# Minibinder design against a Bacteroidales sensor of ECF-type sigma factor

The target is the sensor of ECF-type sigma factor from a Bacteroidales bacterium.

Target sequence: MISLKHIKLRLLPGLLALMAIVPGLKAQEGSSSGTEKIQAQKVAFLTNRMGLTAEEAQKFWPVYNEYDAQRNQILEQRRSTSYYYTQNAGRLSEKETDAIIQKYISLQKQETDLLEKYNARFRQILPASKVMKLYVAEVEFRNFLLRQIRENKTLRNN

Starting binder sequence: MKLSRIEKFYAFLRILEKAYNGEELTEEDIELVKEIRKTESPNEFIYNSSIKQVDAGLFSDDDLDKIGIGLEKLNKIIEENPEKFAVERR

All structures and binding outcomes here are computed predictions, not measurements.

## Design 1

The binder's loop residue Phe59 rests on the target's Arg79 and hydrogen-bonds through its backbone to Arg142, while Gly68 in helix 4 has no steady contact. Do predictions support prioritizing phenylalanine 59 to leucine with glycine 68 to asparagine?

Result: Yes, predicted binding rises, and this becomes the running best. Leu59 keeps only the backbone bond. Asn68 meets the target's Ile149 and hydrogen-bonds to Asn152, plausibly adding an anchor where glycine has no side chain, though neither replacement is tested alone.

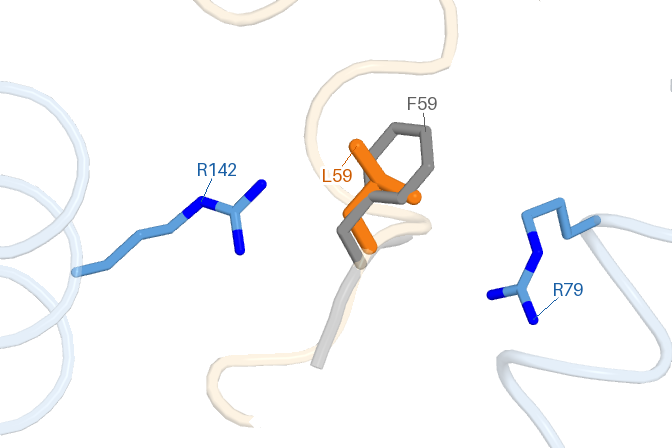
Phenylalanine 59 to leucine near Arg79 and Arg142, with the old side chain gray, the new one orange and target residues blue. Only one of the repeated predictions is pictured each time, with dashes for its possible hydrogen bonds; the description keeps to bonds found in a majority of the models.

## Design 2

The binder's Tyr20 (helix 1) touches the target's Ser31, and Asn43 (helix 3) hydrogen-bonds to the backbone of target Ile149. Do tyrosine 20 to lysine and asparagine 43 to glutamate tend to improve or spoil predicted binding?

Result: They tend to spoil it. Lys20 loses contact, and Glu43 lies against the target's Ile149 and Asn152 without the bond, perhaps because glutamate lacks asparagine's side-chain donor.

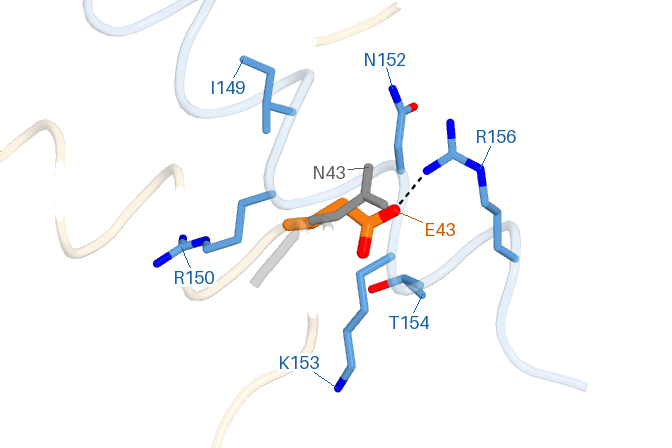
Asparagine 43 to glutamate near the target's Ile149, Arg150 and Asn152.

## Design 3

The binder's loop residue Leu58 sits against the target's Arg78 and Arg79, with a backbone bond to the latter, and Asp65 (helix 4) touches target Ile38. What is expected of leucine 58 to histidine with aspartate 65 to tyrosine?

Result: Binding likely improves, giving a new running best. His58 keeps leucine's contacts and adds a hydrogen bond to the target's Tyr104, while Tyr65 covers target Gly34 and Ile38. Both may help: histidine combines a flat ring with polar atoms, and tyrosine suits a nonpolar patch better than aspartate.

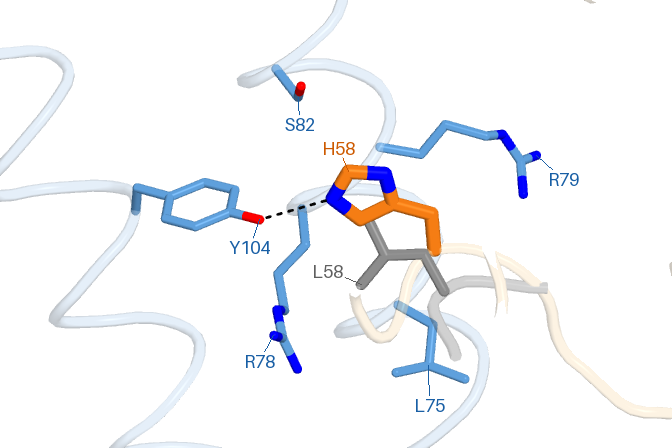
Leucine 58 to histidine among the target's Arg78, Arg79 and Tyr104.

## Design 4

In the binder's loop, Gly57 grazes the target's Leu75 and Arg78, His58 engages Arg78, Arg79 and Tyr104, and Leu59 leans on Arg79. Is predicted binding worse after glycine 57 to aspartate, histidine 58 to tryptophan and leucine 59 to glutamate?

Result: Yes, far worse. No reliable bound arrangement emerges, so the new contacts are unknown. Added bulk and charge may overwhelm this loop.

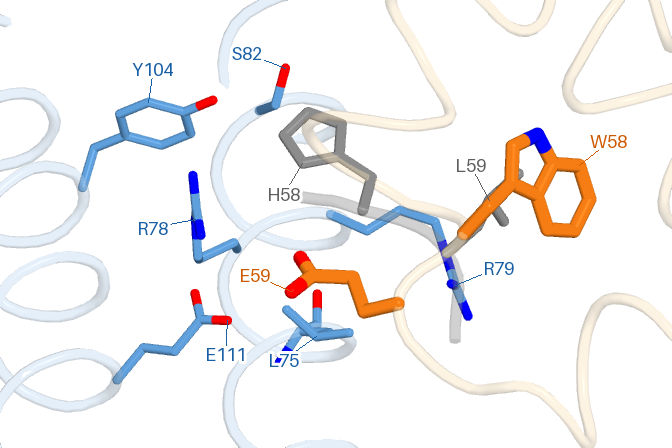
Histidine 58 to tryptophan and leucine 59 to glutamate, overlaid on the earlier design's pose near the target's Arg78, Arg79 and Tyr104.

## Design 5

The binder's loop residue Glu23 has no steady partner, Leu59 touches the target's Arg79, and Asp63 (helix 4) forms a salt bridge with that arginine. With glutamate 23 to glutamine, leucine 59 to glutamate and aspartate 63 to glutamate, does modelled binding retain, exceed or fall short of the running best's?

Result: It falls far short. Gln23 stays free, Glu63 keeps the bridge, and Glu59 pairs with the target's Arg142. The binder moves and His58 loses its bond to target Tyr104, suggesting that the new charge pair comes at the expense of fit.

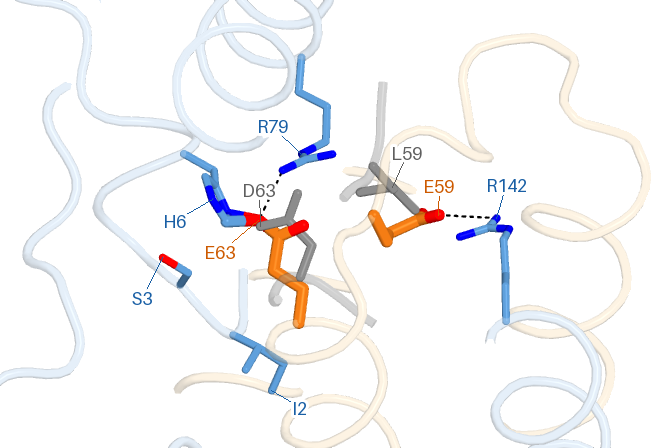
Leucine 59 to glutamate and aspartate 63 to glutamate near the target's Arg79 and Arg142.

## Design 6

In the binder's helix 3, Pro42 has no steady contact and Ile51 brushes the target's Leu146, while Glu72 (helix 4) skims target Asn152. Do proline 42 to leucine, isoleucine 51 to valine and glutamate 72 to glutamine leave predicted binding unchanged?

Result: No, it goes up, and this becomes the running best. Val51 settles against the target's Leu146, Leu42 and Gln72 add no contacts, and the binder's Asn43 loses its hydrogen bond. Better nonpolar fit or a steadier helix without proline may contribute.

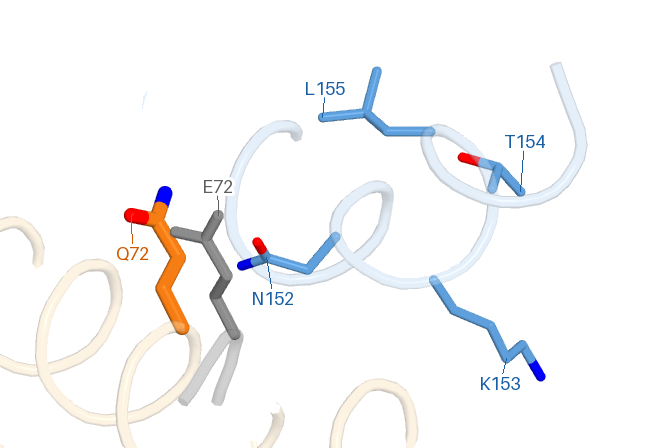
Glutamate 72 to glutamine near the target's Asn152 and Lys153.

## Design 7

The binder's Glu7 (helix 1) lightly touches the target's Thr86 and Gln87, and Asn43 now only skirts target Ile149 through Asn152. Should glutamate 7 to glutamine with asparagine 43 to glutamate be a priority?

Result: No, predicted binding falls sharply. Gln7 stays peripheral. Glu43 forms a salt bridge with the target's Arg156, but the binder's Glu44 and Ala56 lose their bonds to target Arg150 and Arg78. Both designs containing Glu43 reposition the binder, so a charge here may disturb its seating.

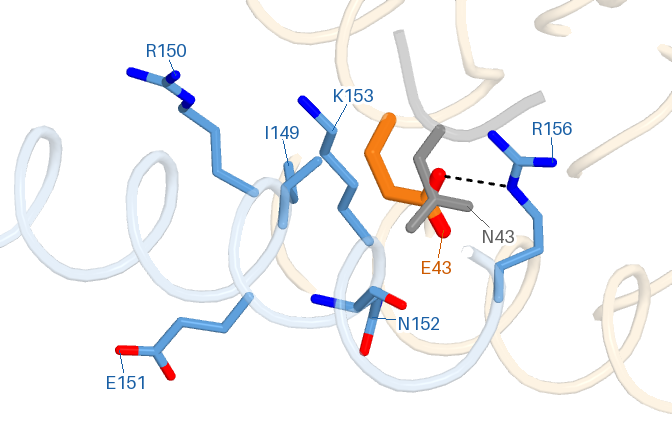
Asparagine 43 to glutamate near the target's Arg150, Asn152 and Arg156.

## Design 8

The binder's Glu17 (helix 1) grazes the target's Leu18 and Met19, while in the loop Leu59 meets target Arg79 and Ser60 meets target Asn72. Are glutamate 17 to glutamine, leucine 59 to tyrosine and serine 60 to aspartate predicted to help or harm binding?

Result: They harm it greatly. Gln17 reaches the target's Leu25, Tyr59 stays on Arg79, and Asp60 bonds to Lys26 and Asn72. However, the binder's Asn68 loses its bonds to the backbone of target Leu145 and Ile149, which may outweigh those gains.

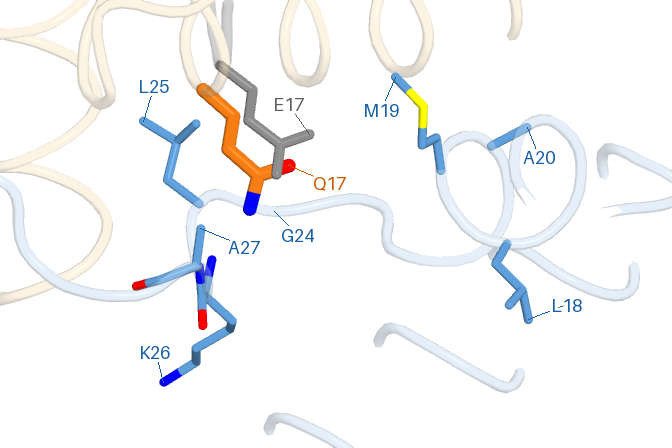
Glutamate 17 to glutamine near the target's Leu18, Met19 and Leu25.

## Design 9

The binder's Arg14 (helix 1) has no steady contact, and the backbone of Ala56 (helix 3) hydrogen-bonds to the target's Arg78. What binding is expected from arginine 14 to tyrosine with alanine 56 to valine?

Result: It is likely much impaired. Neither new residue holds the target, and the binder's His58 leaves target Tyr104. Branched valine may fit poorly at the helix end, though the tyrosine could also matter.

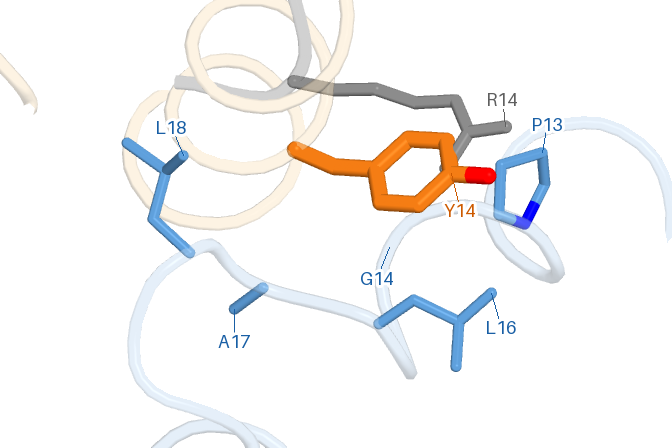
Arginine 14 to tyrosine near the target's Pro13, Leu16 and Leu18.

## Design 10

The binder's Tyr10 (helix 1) lies on the target's Arg79 and Tyr83, Glu44 (helix 3) forms a salt bridge with target Arg150, and Asn75 (helix 4) brushes target Asn152. Is modelled binding worse after tyrosine 10 to glutamine, glutamate 44 to glycine and asparagine 75 to glutamine?

Result: Yes, it is worse. Gln75 gains a hydrogen bond to the target's Asn152, but Gln10 keeps only Tyr83 and Gly44 loses contact. One new bond may not repay the loss of two arginine contacts.

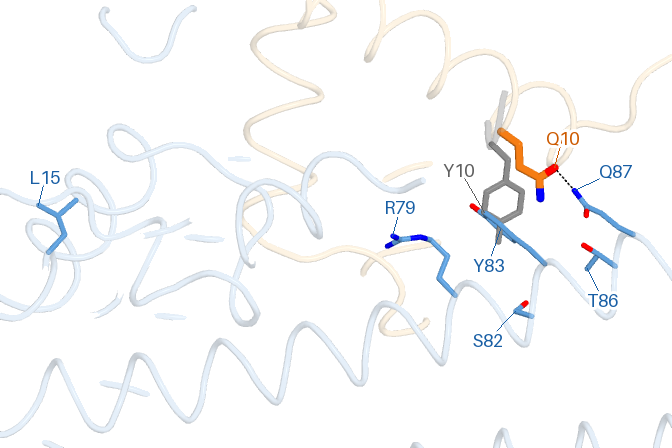
Tyrosine 10 to glutamine near the target's Arg79 and Tyr83.

## Design 11

The binder's Glu44, Leu59 and Lys66 (helix 4) contact the target's Arg150, Arg79 and Ile21, respectively. With glutamate 44 to lysine, leucine 59 to glutamine and lysine 66 to arginine, does predicted binding match, exceed or trail the running best's?

Result: It trails. Lys44 has no steady partner, and Gln59 and Arg66 make only glancing contacts. Charge repulsion from the target's Arg150 and looser loop packing are both plausible causes.

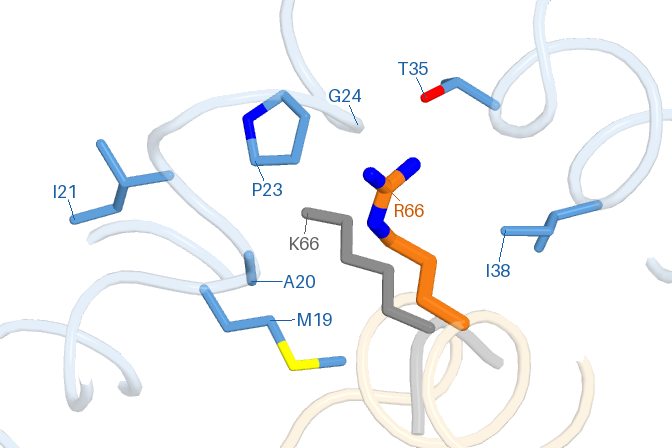
Lysine 66 to arginine near the target's Ile21, Pro23 and Thr35.

## Design 12

The binder's Val54 (helix 3) rests on the target's Arg142, and His58 hydrogen-bonds to target Tyr104 while lying against Arg78 and Arg79. Do valine 54 to isoleucine and histidine 58 to leucine leave expected binding unchanged?

Result: No, it drops steeply. Ile54 loses contact. Leu58 keeps both target arginines and adds Leu75, but its side chain cannot bond to Tyr104. This supports a role for histidine without isolating it.

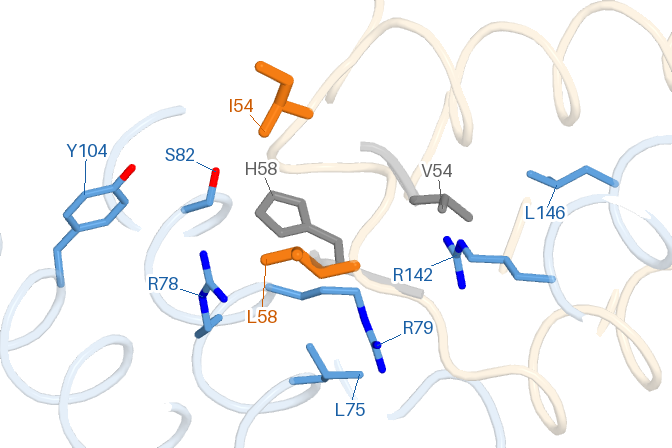
Histidine 58 to leucine and valine 54 to isoleucine near the target's Arg78, Arg79, Tyr104 and Arg142.

## Design 13

The binder's Tyr10 contacts the target's Arg79 and Tyr83, Leu13 (helix 1) contacts target Met19, and Gly57 skims target Leu75 and Arg78. Do tyrosine 10 to phenylalanine, leucine 13 to isoleucine and glycine 57 to methionine deserve priority?

Result: No, predicted binding falls a long way. Phe10 keeps only the target's Tyr83, Ile13 moves to Leu18, and Met57 grazes Arg79. The binder's Ala56 and His58 each lose a hydrogen bond, hinting that the loop needs glycine's flexibility between them.

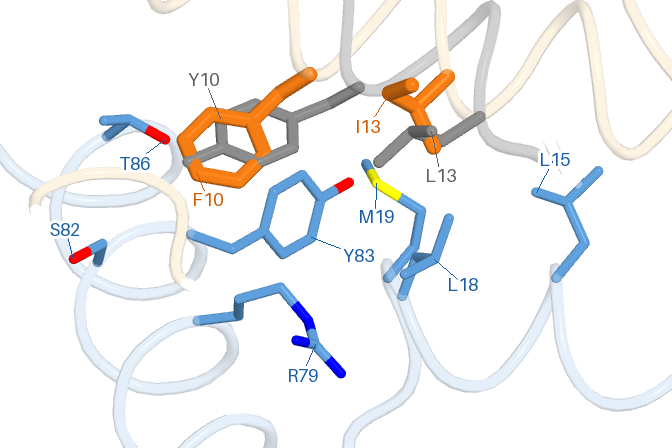
Tyrosine 10 to phenylalanine and leucine 13 to isoleucine near the target's Leu18, Met19, Arg79 and Tyr83.

## Design 14

The binder's Ser41, in an earlier loop, has no steady contact, while Leu59 leans on the target's Arg79. Do serine 41 to alanine and leucine 59 to valine tend to improve or spoil modelled binding?

Result: They spoil it considerably. Ala41 stays free, Val59 only brushes the target's Leu75 and Arg79, and the binder's His58 loses packing against target Arg78 and Tyr104. Since larger and polar residues at 59 also appear in weaker designs, leucine's particular shape may matter.

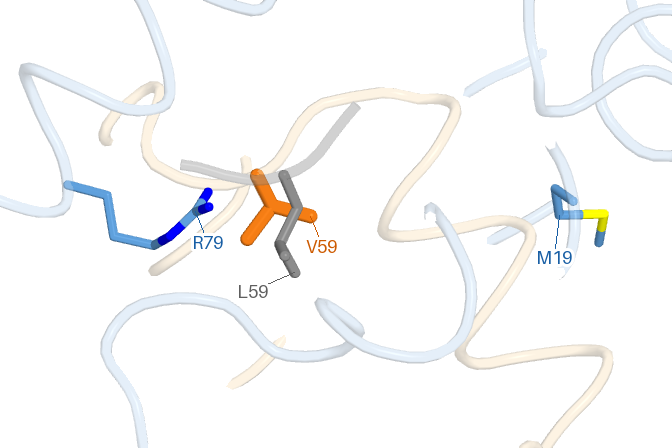
Leucine 59 to valine near the target's Met19 and Arg79.

## Design 15

The binder's Glu17 grazes the target's Leu18 and Met19, Glu44 pairs with target Arg150, and Ser50 (helix 3) skims target Leu146 and Ile149. What is expected of glutamate 17 to glutamine, glutamate 44 to valine and serine 50 to aspartate?

Result: Binding is likely far weaker. Gln17 brushes the target's Val22, Val44 moves to Lys153, and Asp50 forms a salt bridge with Arg142. That pairing may displace better contacts, as the binder's Val54 leaves target Arg142 and His58 leaves target Tyr104.

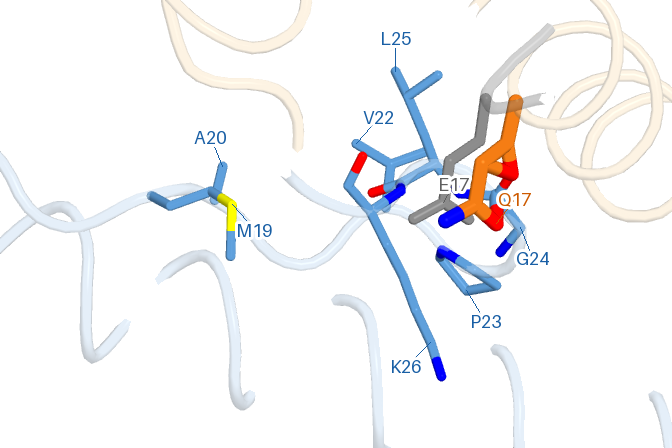
Glutamate 17 to glutamine near the target's Met19 and Val22.

## Design 16

The binder's Glu44 reaches the target's Arg150, and Lys66 lies along target Ile21. Is predicted binding worse after glutamate 44 to aspartate and lysine 66 to valine?

Result: Yes, much worse. Both shorter side chains lose contact, perhaps for lack of reach. The binder also resettles, and Ala56 and His58 lose their bonds to the target's Arg78 and Tyr104.

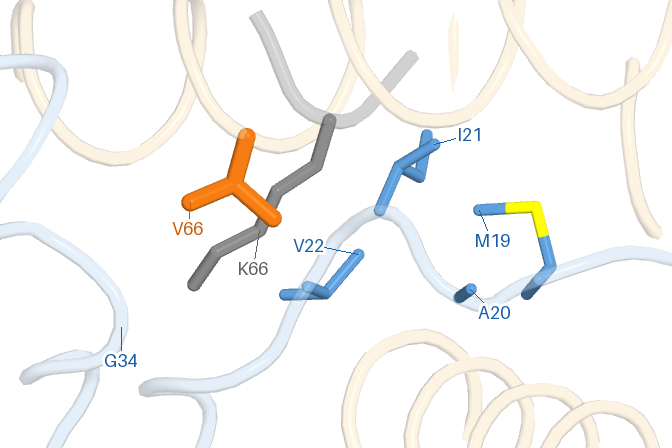
Lysine 66 to valine near the target's Ile21.

## Design 17

The binder's Val54 and Ser60 touch the target's Arg142 and Asn72, and Asn75 brushes target Asn152. With valine 54 to isoleucine, serine 60 to methionine and asparagine 75 to tryptophan, does computed binding retain, exceed or fall short of the running best's?

Result: It falls far short. Ile54 meets the target's Arg142 and Leu146, Met60 moves to Leu75, and Trp75 stays marginal. The binder's Ala56 and His58 again lose hydrogen bonds, possibly because added bulk unseats the loop.

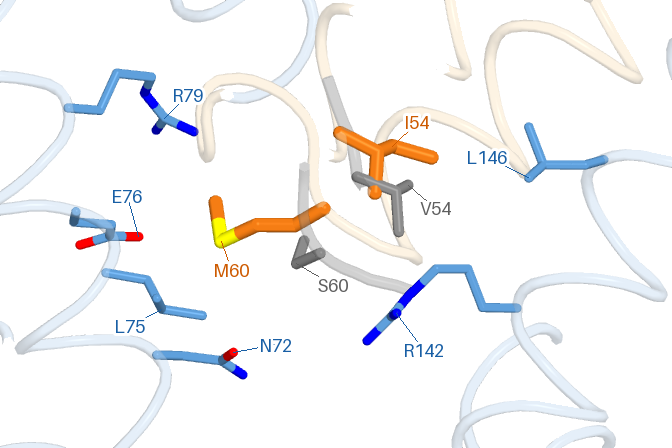
Serine 60 to methionine and valine 54 to isoleucine near the target's Asn72, Leu75, Arg142 and Leu146.

## Design 18

The binder's Glu44 pairs with the target's Arg150, while Asn68 hydrogen-bonds to the backbone of target Leu145 and Ile149 and touches Gln148. Do glutamate 44 to aspartate and asparagine 68 to threonine leave predicted binding unchanged?

Result: Yes, roughly, and the running best stays. Asp44 loses the salt bridge, while Thr68 touches the target's Gln148 and bonds through its backbone to Asn152. The bridge therefore seems dispensable here, which suggests that the valine, or the pairing, underlies the drop in design 16.

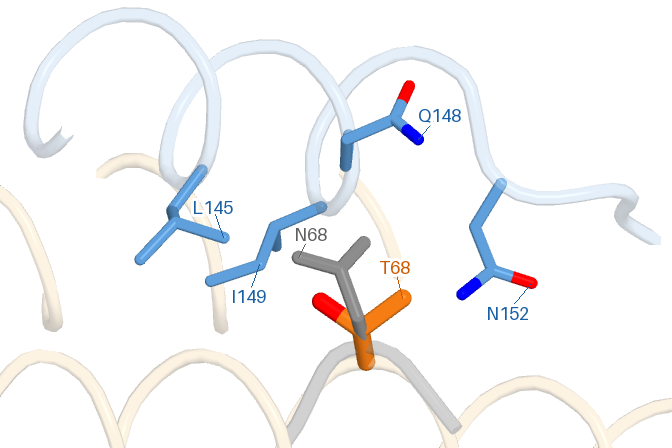
Asparagine 68 to threonine near the target's Leu145, Gln148, Ile149 and Asn152.

## What this target wants from a binder

Design 6 is the overall best, with predicted binding far above the start. It carries Leu42, Val51, His58, Leu59, Tyr65, Asn68 and Gln72.

Final binder sequence: MKLSRIEKFYAFLRILEKAYNGEELTEEDIELVKEIRKTESLNEFIYNSSVKQVDAGHLSDDDLYKINIGLQKLNKIIEENPEKFAVERR

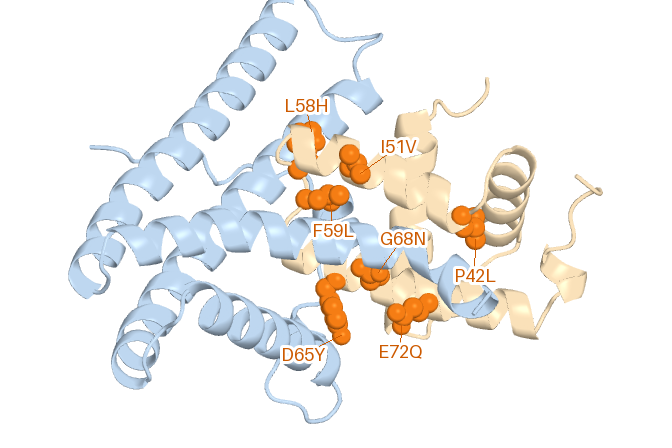
The final complex, with the target pale blue, the binder pale orange and side chains that differ from the start as orange spheres.

The predictions favor a closely fitted binder loop against the target's Arg78, Arg79 and Tyr104: small residues at 56, 57 and 60, histidine at 58 and leucine at 59. Nonpolar binder residues Val51, Leu64 and Ile67 cover the target's Leu145, Leu146 and Ile149, and Val54 meets target Arg142. Binder tyrosines 10, 47 and 65 lie against target Tyr83, Arg150 and Ile38, respectively. Position 68 appears to suit a small polar residue, and binder aspartates 61 and 63 pair with target Lys42 and Arg79.

The predictions disfavor extra bulk in or beside the loop, glutamate at binder positions 43 or 59, and new salt bridges gained at the cost of existing contacts. Because every replacement is tested alongside others, these preferences remain inferences.